Edits to a nanobody designed against an Aquificales nucleotidyltransferase domain protein

The target was a polymerase beta nucleotidyltransferase domain-containing protein from Aquificales.

Target sequence: MRLYDFEKKALKRIFEDFDGEIYIFGSRLKNDKKGGDIDIILKPKKKLFLKDILKIQAKYFLLTDTNIDIIQYDENNPFIKEVMKNAKKLDLSSL

Starting nanobody, numbered sequentially like the target: QVQLVESGGGLVQAGGSLRLSCAASGRTSGIYAMGWFRQAQGKEREFVATIRWSSGNTYYTNSVKGRFTISRDDATNTVYLQMNSLKPEDTAIYYCAALVYGSVDPDEPYGTQIYWGQGTQVTVSS

Co-folded model of the target and the binder:
């Protein structure tokens, strides 16, 4: 998993009050990939609304001048279930 | 509502190639990802490949890695599946699928919807 220090700090900040599990997937898990957007799957304890996601994405952009892609976990969505097989749980305390 | 139209299926001998296409229309501004699933007779529909709309990142099931390539054309909201070195076990109905953000209303639950095409038959003879 490839994250720069400024990205780690931003992730801790934008999710400091988040209650649930955070997963990273996509190019940031691949050794042969450069940069790219950070891809996040959230498993919140309470359902999130679009406004919550927009606030998180806007805050990440203010902190990093880059985008973050966020999708909510859905056990009935075969795209998401397949991606979860290779996703890595993000532990904010270890960043 | 998103409509998906597949094309490019057919009959091919083992070792051959086919290129599938899938064009998306309707509410396409909310597409998160597009991809391909397949269903062999008597089996459940299984994941083949997907491409993330924003990044262009690709993901493949293990049995097709190195043989299949998914790509996209952003201008036409079209995805392609180039299938090389085809084997009889690749015989299936191939379905295009799109994962689309479900709402633009800030006060609605955040989620996605999946849309399916009609399917296109791929038959690989030995």

All structures were computed, and the effects on binding are predictions that have not been tested by experiment.

The first variant changed Tyr32 to Gly in the nanobody's CDR1, where the tyrosine rested against target Ile71. The edit was predicted to weaken binding, so the starting design remained the current lead. The complex could not be modeled reliably, but glycine probably removed a useful hydrophobic surface and loosened the loop.

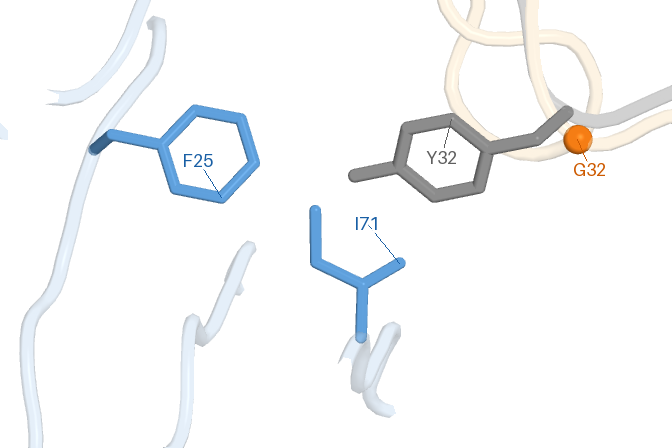
Tyr32 to Gly near target Phe25 and Ile71, with the old side chain in gray, the new residue in orange and target residues in blue. Each close-up shows one of several predicted models, with close polar atoms joined by dashes; the text counts only contacts that most of the models share.

In CDR2, Thr50 to Met replaced a residue that lay against target Phe79. A large gain in binding was predicted, and the variant became the current lead. Methionine kept Phe79 and reached target Val83, while nanobody Ser103 met target Leu50. The longer, nonpolar side chain likely fitted this hydrophobic helix face better than threonine.

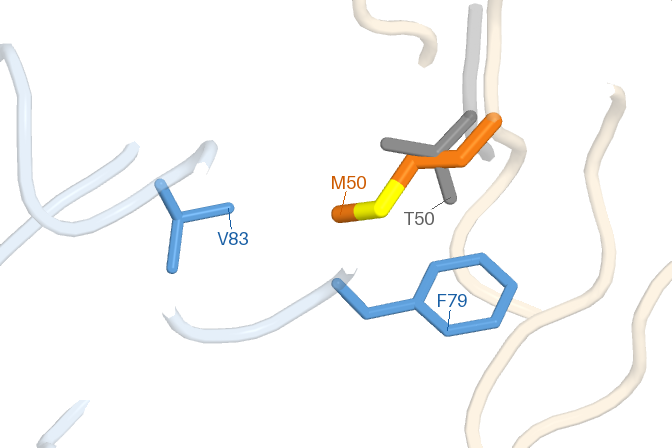
Thr50 to Met beside target Phe79 and Val83.

The next variant combined Met34 to Arg in CDR1 with Leu99 to Asn and Pro109 to Leu in CDR3. Met34 grazed target Phe79, Leu99 touched target Asn77 and Phe79, and Pro109 met target Lys47 and Phe49. Together the edits were predicted to strengthen binding, and all were carried forward. Each position kept its partners, but Asn99 now hydrogen-bonded to Asn77. Nanobody Ile114 also reached Asn77, and nanobody Tyr110 lost Phe49 while gaining a backbone hydrogen bond to target Gln72. The added polar pairing may have helped, although no edit was isolated.

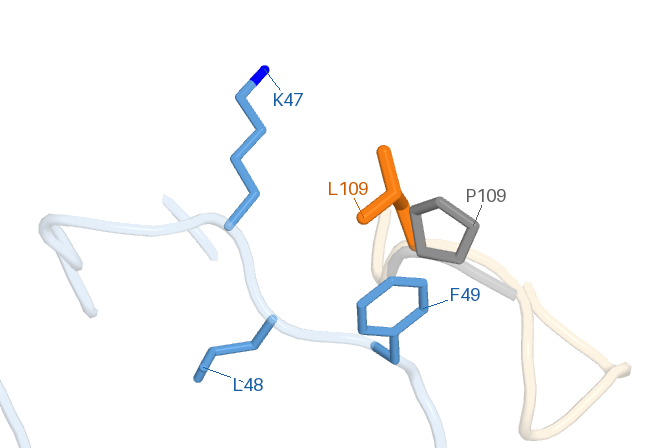
Pro109 to Leu beside target Lys47, Leu48 and Phe49.

Asn99 to Glu altered the CDR3 residue that now bonded to target Asn77 and touched Phe79. Predicted binding weakened, and asparagine was retained. Glutamate kept both contacts, but nanobody Arg52 lost its salt bridge to target Asp39, and nanobody Tyr101 its hydrogen bond to target Asp69. A negative charge here may have disturbed pairing with these acidic residues.

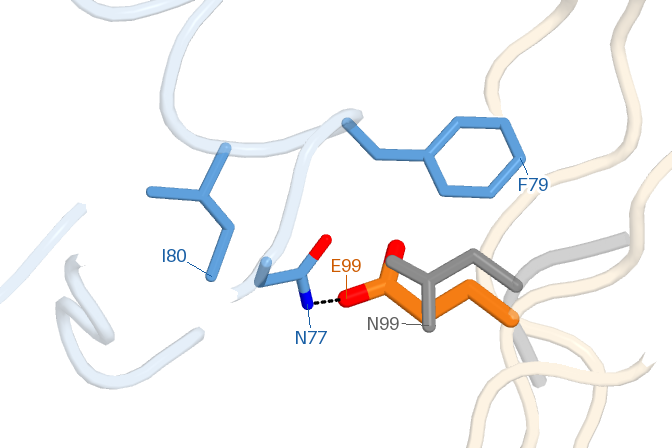
Asn99 to Glu with target Asn77, Phe79 and Ile80.

Tyr59 to Gly removed a CDR2 ring that leaned on target Val83. This was predicted to weaken binding and was not kept. Glycine made no lasting contact with the target, suggesting that the ring had helped cover the hydrophobic helix surface.

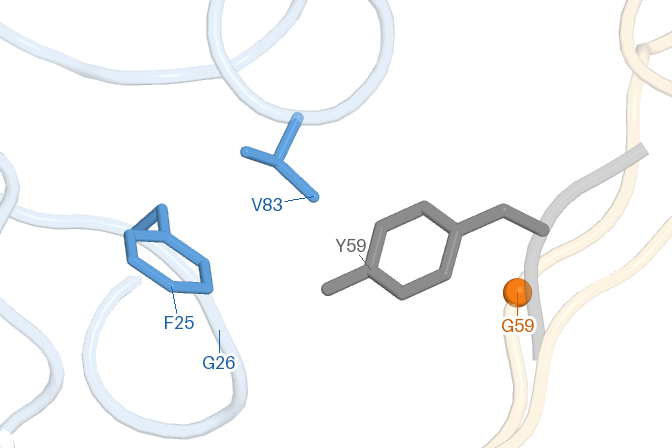
Tyr59 to Gly near target Phe25, Gly26 and Val83.

Val104 to Arg and Tyr110 to Ala were made together in CDR3. Val104 brushed target Leu50, whereas Tyr110 sat among target Leu50, Ile53, Ile70 and Ile71 and hydrogen-bonded to the Ile70 backbone. Predicted binding was essentially unchanged, and the current lead stood. Arg104 remained peripheral. Ala110 kept only Ile53 and the position's backbone hydrogen bonds to target Leu48 and Gln72. Those bonds may have held the loop, or arginine may have compensated, but the contacts did not explain the tolerance.

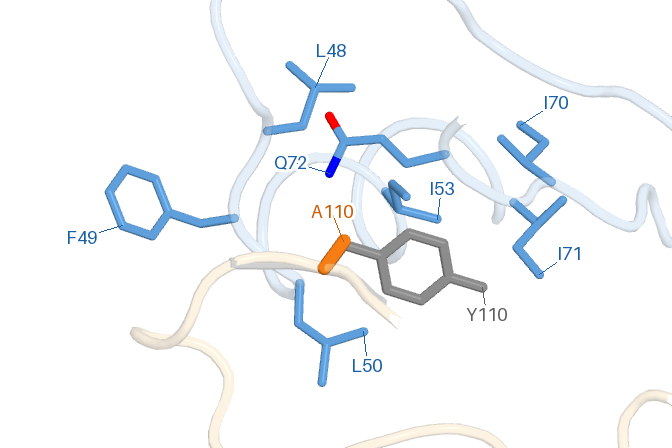
Tyr110 to Ala among target Leu48, Leu50, Ile53, Ile70, Ile71 and Gln72.

Another CDR3 variant carried Asp107 to Thr, Leu109 to Trp and Thr112 to Leu. Asp107 formed a salt bridge with target Lys51, Leu109 touched target Lys47 and Phe49, and Thr112 met target Ile71 while hydrogen-bonding to Asn77. The set was predicted to weaken binding and was dropped. Thr107 only grazed Phe49, Trp109 kept Lys47 alone, and Leu112 touched target Ile71 and Ile80. The extra hydrophobic bulk apparently did not repay the lost salt bridge and hydrogen bond.

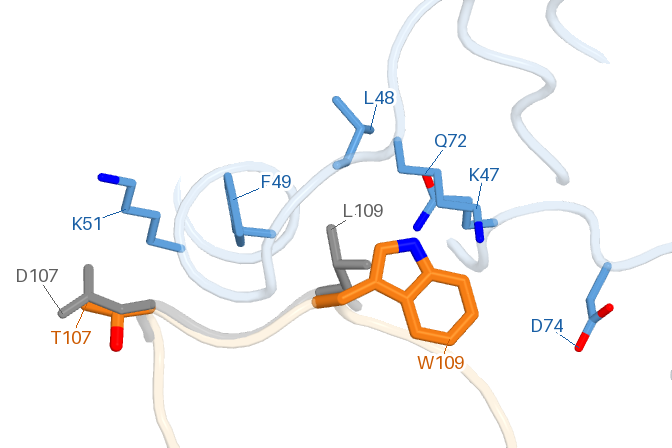
Leu109 to Trp and Asp107 to Thr near target Lys47, Phe49 and Lys51.

Met50 to Thr restored the original CDR2 residue where methionine contacted target Phe79 and Val83. Binding was predicted to weaken greatly, so methionine stayed. No dependable arrangement of the complex emerged, but the result supported the inference that this position needed nonpolar reach.

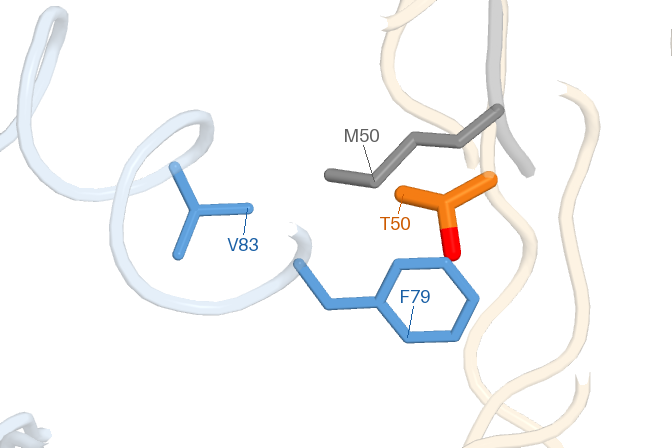
Met50 to Thr beside target Phe79 and Val83.

In CDR1, Gly35 to Pro changed a residue in marginal contact with target Phe79. The prediction was for much weaker binding, and the edit was discarded. Proline had no stable target contact, nanobody Met50 and Tyr59 both lost target Val83, and nanobody Ala97 lost Phe79. Its rigid ring probably distorted the strand supporting this face.

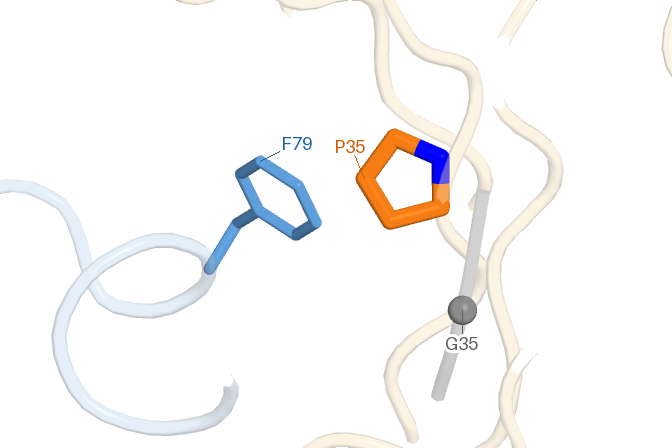
Gly35 to Pro near target Phe79.

Ser54 to Asn in CDR2 accompanied Ser103 to Asn and Glu108 to Gln in CDR3. Ser54 lay at the edge of target Asp69, Ser103 touched target Leu50, and Glu108 shared a backbone hydrogen bond with Leu50. No appreciable change in binding was predicted, and the edits were not adopted. Asn54 gained a hydrogen bond to Asp69 while Asn103 largely withdrew from Leu50, changes that may have canceled. Gln108 preserved the backbone bond, which did not involve the side chain.

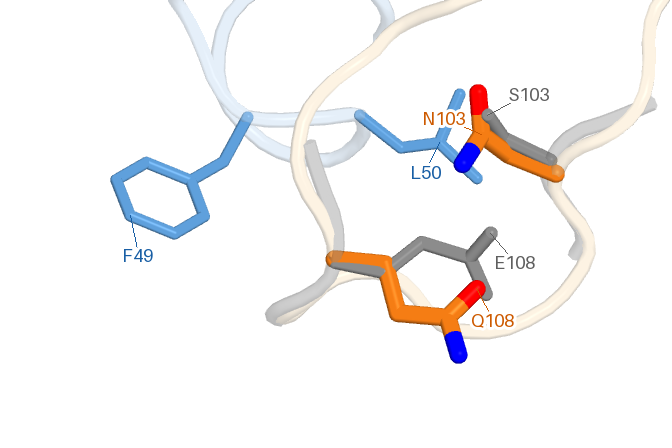
Glu108 to Gln and Ser103 to Asn near target Phe49 and Leu50.

Ser103 to Val, Val104 to Phe and Ile114 to Tyr were combined in CDR3. Ser103 touched target Leu50, Val104 skimmed it, and Ile114 rested on target Asn77, Pro78 and Phe79. Predicted binding fell sharply, leaving the current lead in place. The modeled complex was too uncertain to assign contacts. Crowding by the larger side chains was plausible, but could not be traced to any one edit.

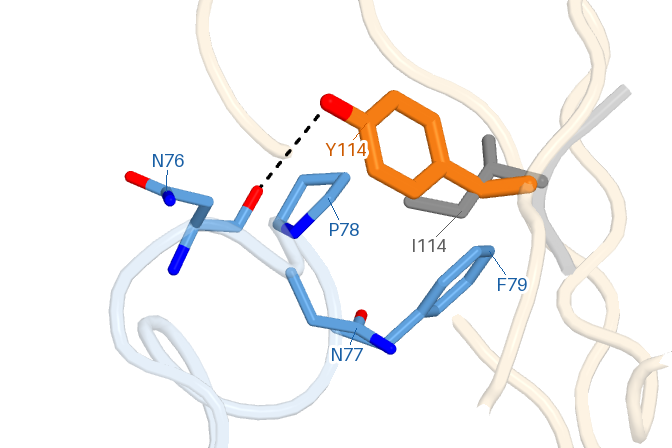
Ile114 to Tyr beside target Asn76, Asn77, Pro78 and Phe79.

Tyr59 to Asn in CDR2 was paired with Asp105 to Pro in CDR3. Tyr59 contacted target Val83, and Asp105 scarcely reached target Leu50. The pair was predicted to weaken binding and was set aside. Asn59 only brushed Val83, Pro105 had no persistent partner, and neighboring Pro106 lost its packing and backbone hydrogen bond with target Lys51. Either reduced helix coverage or a reshaped loop could have been responsible.

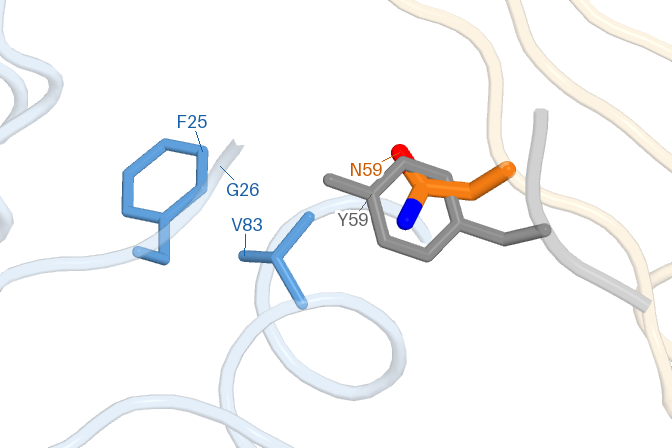
Tyr59 to Asn near target Phe25, Gly26 and Val83.

Tyr32 to Trp in CDR1 came with Ala98 to Glu in CDR3. Tyr32 touched target Ile71, and Ala98 was marginal to target Phe79. This variant was predicted to strengthen binding and became the current lead. Trp32 spanned target Phe25, Ile71, Phe79 and Val83, while Glu98 stayed marginal and nanobody Met50 exchanged Val83 for target Glu82. The broad indole ring plausibly linked neighboring hydrophobic surfaces, although a contribution from Glu98 could not be excluded.

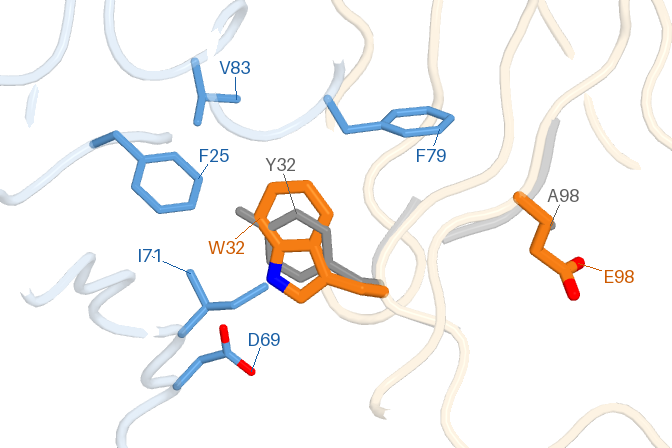
Tyr32 to Trp and Ala98 to Glu with target Phe25, Ile71, Phe79 and Val83.

Thr112 to Val exchanged a hydroxyl for a methyl group where CDR3 touched target Ile71 and hydrogen-bonded to Asn77. Weaker binding was predicted, and threonine was kept. Valine lost both interactions and met target Ile80 instead, while nanobody Trp32 and Ala33 lost target Phe79. Because valine and threonine are similar in shape, the hydroxyl was the likely difference.

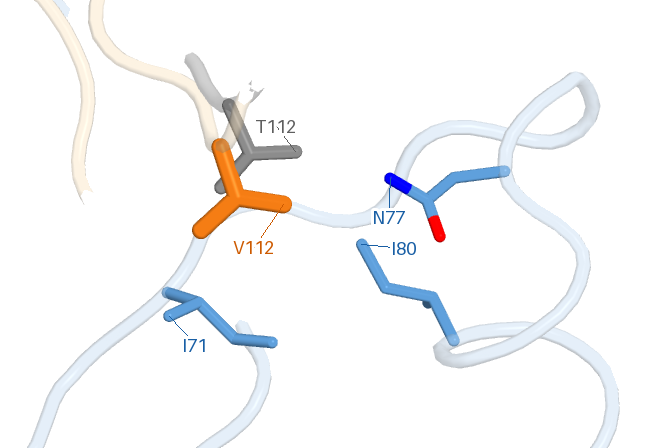
Thr112 to Val among target Ile71, Asn77 and Ile80.

Trp32 to Met replaced the CDR1 ring lying across target Phe25, Ile71, Phe79 and Val83. The edit was predicted to weaken binding and was not retained. Methionine reached only Ile71. Together with the glycine and tyrosine results, this suggested that the site favored a broad aromatic surface.

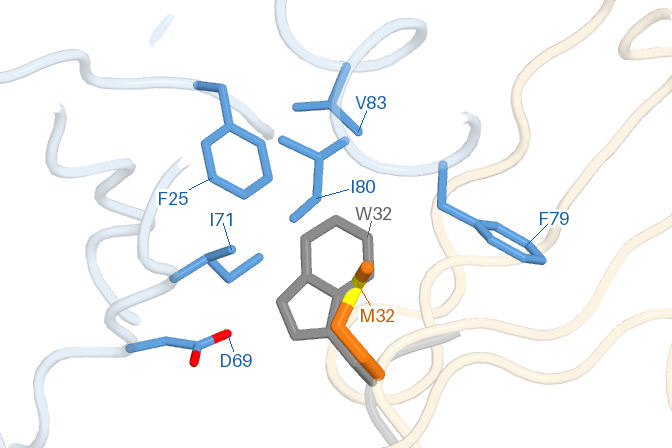
Trp32 to Met with target Phe25, Ile71, Phe79 and Val83.

Ala33 to Ser, Tyr59 to Phe and Tyr101 to Arg changed CDR1, CDR2 and CDR3, respectively. Ala33 touched target Phe79, Tyr59 touched target Val83, and Tyr101 hydrogen-bonded to target Asp69. Predicted binding declined, and none was kept. Ser33 retained Phe79, Phe59 moved to target Phe25 and Gly26, and Arg101 formed a salt bridge with Asp69. Losing the Val83 contact or placing a hydroxyl beside Phe79 may have outweighed any benefit from the charge pair.

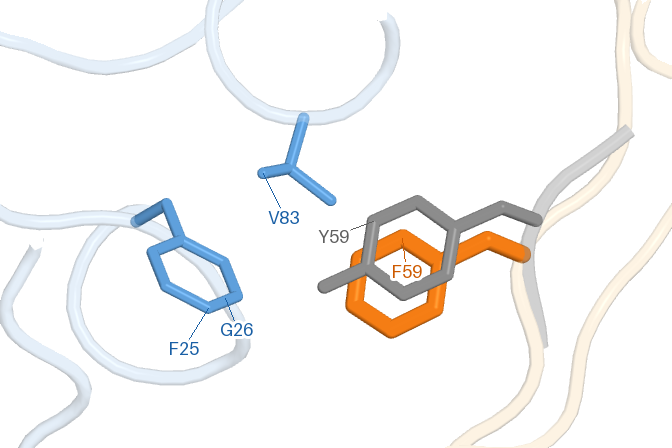
Tyr59 to Phe near target Phe25, Gly26 and Val83.

Ala97 to Val and Asp107 to Asn altered CDR3 residues that respectively touched target Phe79 and formed a salt bridge with target Lys51. The combination was predicted to weaken binding, and the current lead stood. Val97 kept Phe79, Asn107 made only a hydrogen bond to Lys51, and nanobody Trp32 and Tyr59 lost target Val83. The missing charge, crowding against the helix, or both could explain the result.

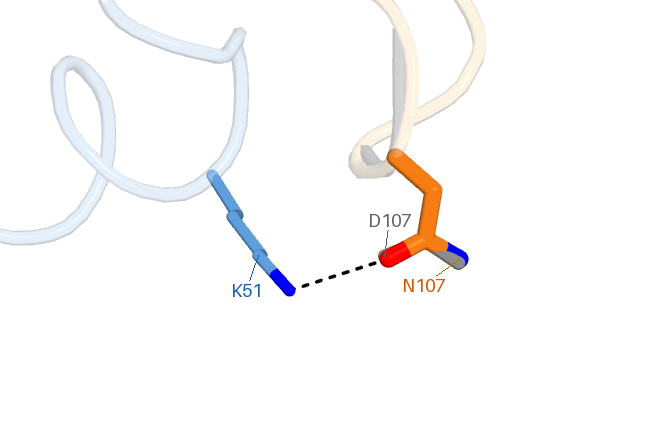
Asp107 to Asn beside target Lys51.

Tyr110 to Leu changed the CDR3 residue that lay among target Leu50, Ile53, Ile70 and Ile71 and bonded to the Ile70 backbone. Binding was predicted to weaken, so tyrosine stayed. Leucine preserved the position's own backbone hydrogen bonds and touched target Leu50, Ile53 and Gln72, but lost Ile70 and Ile71. That loss may have mattered, although it was an incomplete explanation, since alanine had been tolerated alongside Arg104 in an earlier background.

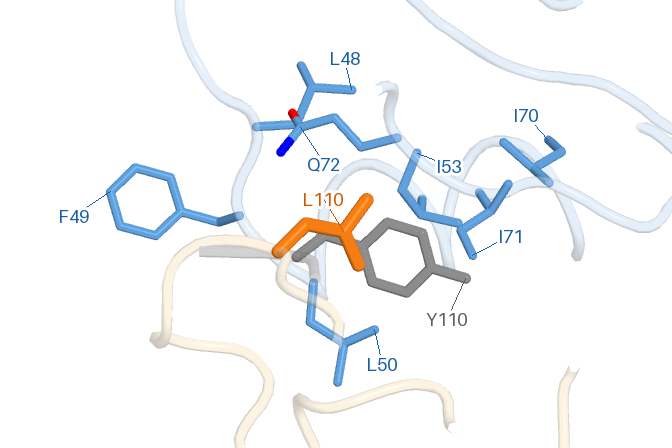
Tyr110 to Leu among target Leu50, Ile53, Ile70, Ile71 and Gln72.

The best design carried Tyr32 to Trp, Met34 to Arg, Thr50 to Met, Ala98 to Glu, Leu99 to Asn and Pro109 to Leu. Its interface was modeled with confidence, and it was predicted to bind much more strongly than the starting nanobody.

Final sequence: QVQLVESGGGLVQAGGSLRLSCAASGRTSGIWARGWFRQAQGKEREFVAMIRWSSGNTYYTNSVKGRFTISRDDATNTVYLQMNSLKPEDTAIYYCAENVYGSVDPDELYGTQIYWGQGTQVTVSS

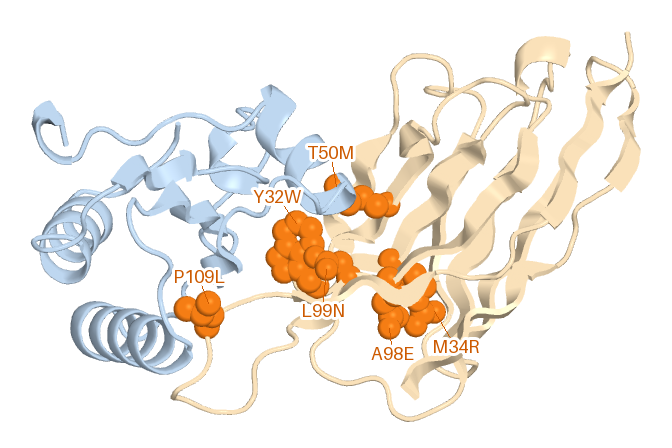
The final complex, with the target in pale blue, the nanobody in pale orange and side chains that differ from the start as orange spheres.

Overall, the predictions favored hydrophobic coverage of target Pro78, Phe79 and Val83 and nearby Phe25 and Ile71. On the nanobody, the best-supported choices were a long nonpolar Met50, a broad aromatic Trp32 and tyrosine at position 59. Nanobody Ala33, Phe37, Ala97, Ile114 and Trp116 completed the packing around the helix.

The favored designs also matched the surrounding polar groups. Neutral Asn99 and Thr112 hydrogen-bonded to target Asn77, basic Arg52 paired with target Asp39 and Asp69, and acidic Asp107 paired with target Lys51. The CDR3 backbone at positions 106, 108 and 110 bonded to target Lys51, Leu50 and Leu48, with tyrosine preferred over leucine at 110. The predictions argued against smaller side chains at nanobody positions 32, 50 and 59, proline at 35, glutamate at 99 and loss of the hydroxyl at 112. Proline at 105, a neutral residue at 107 and extra bulk at 97 or 114 were disfavored less certainly, having been examined only alongside other edits.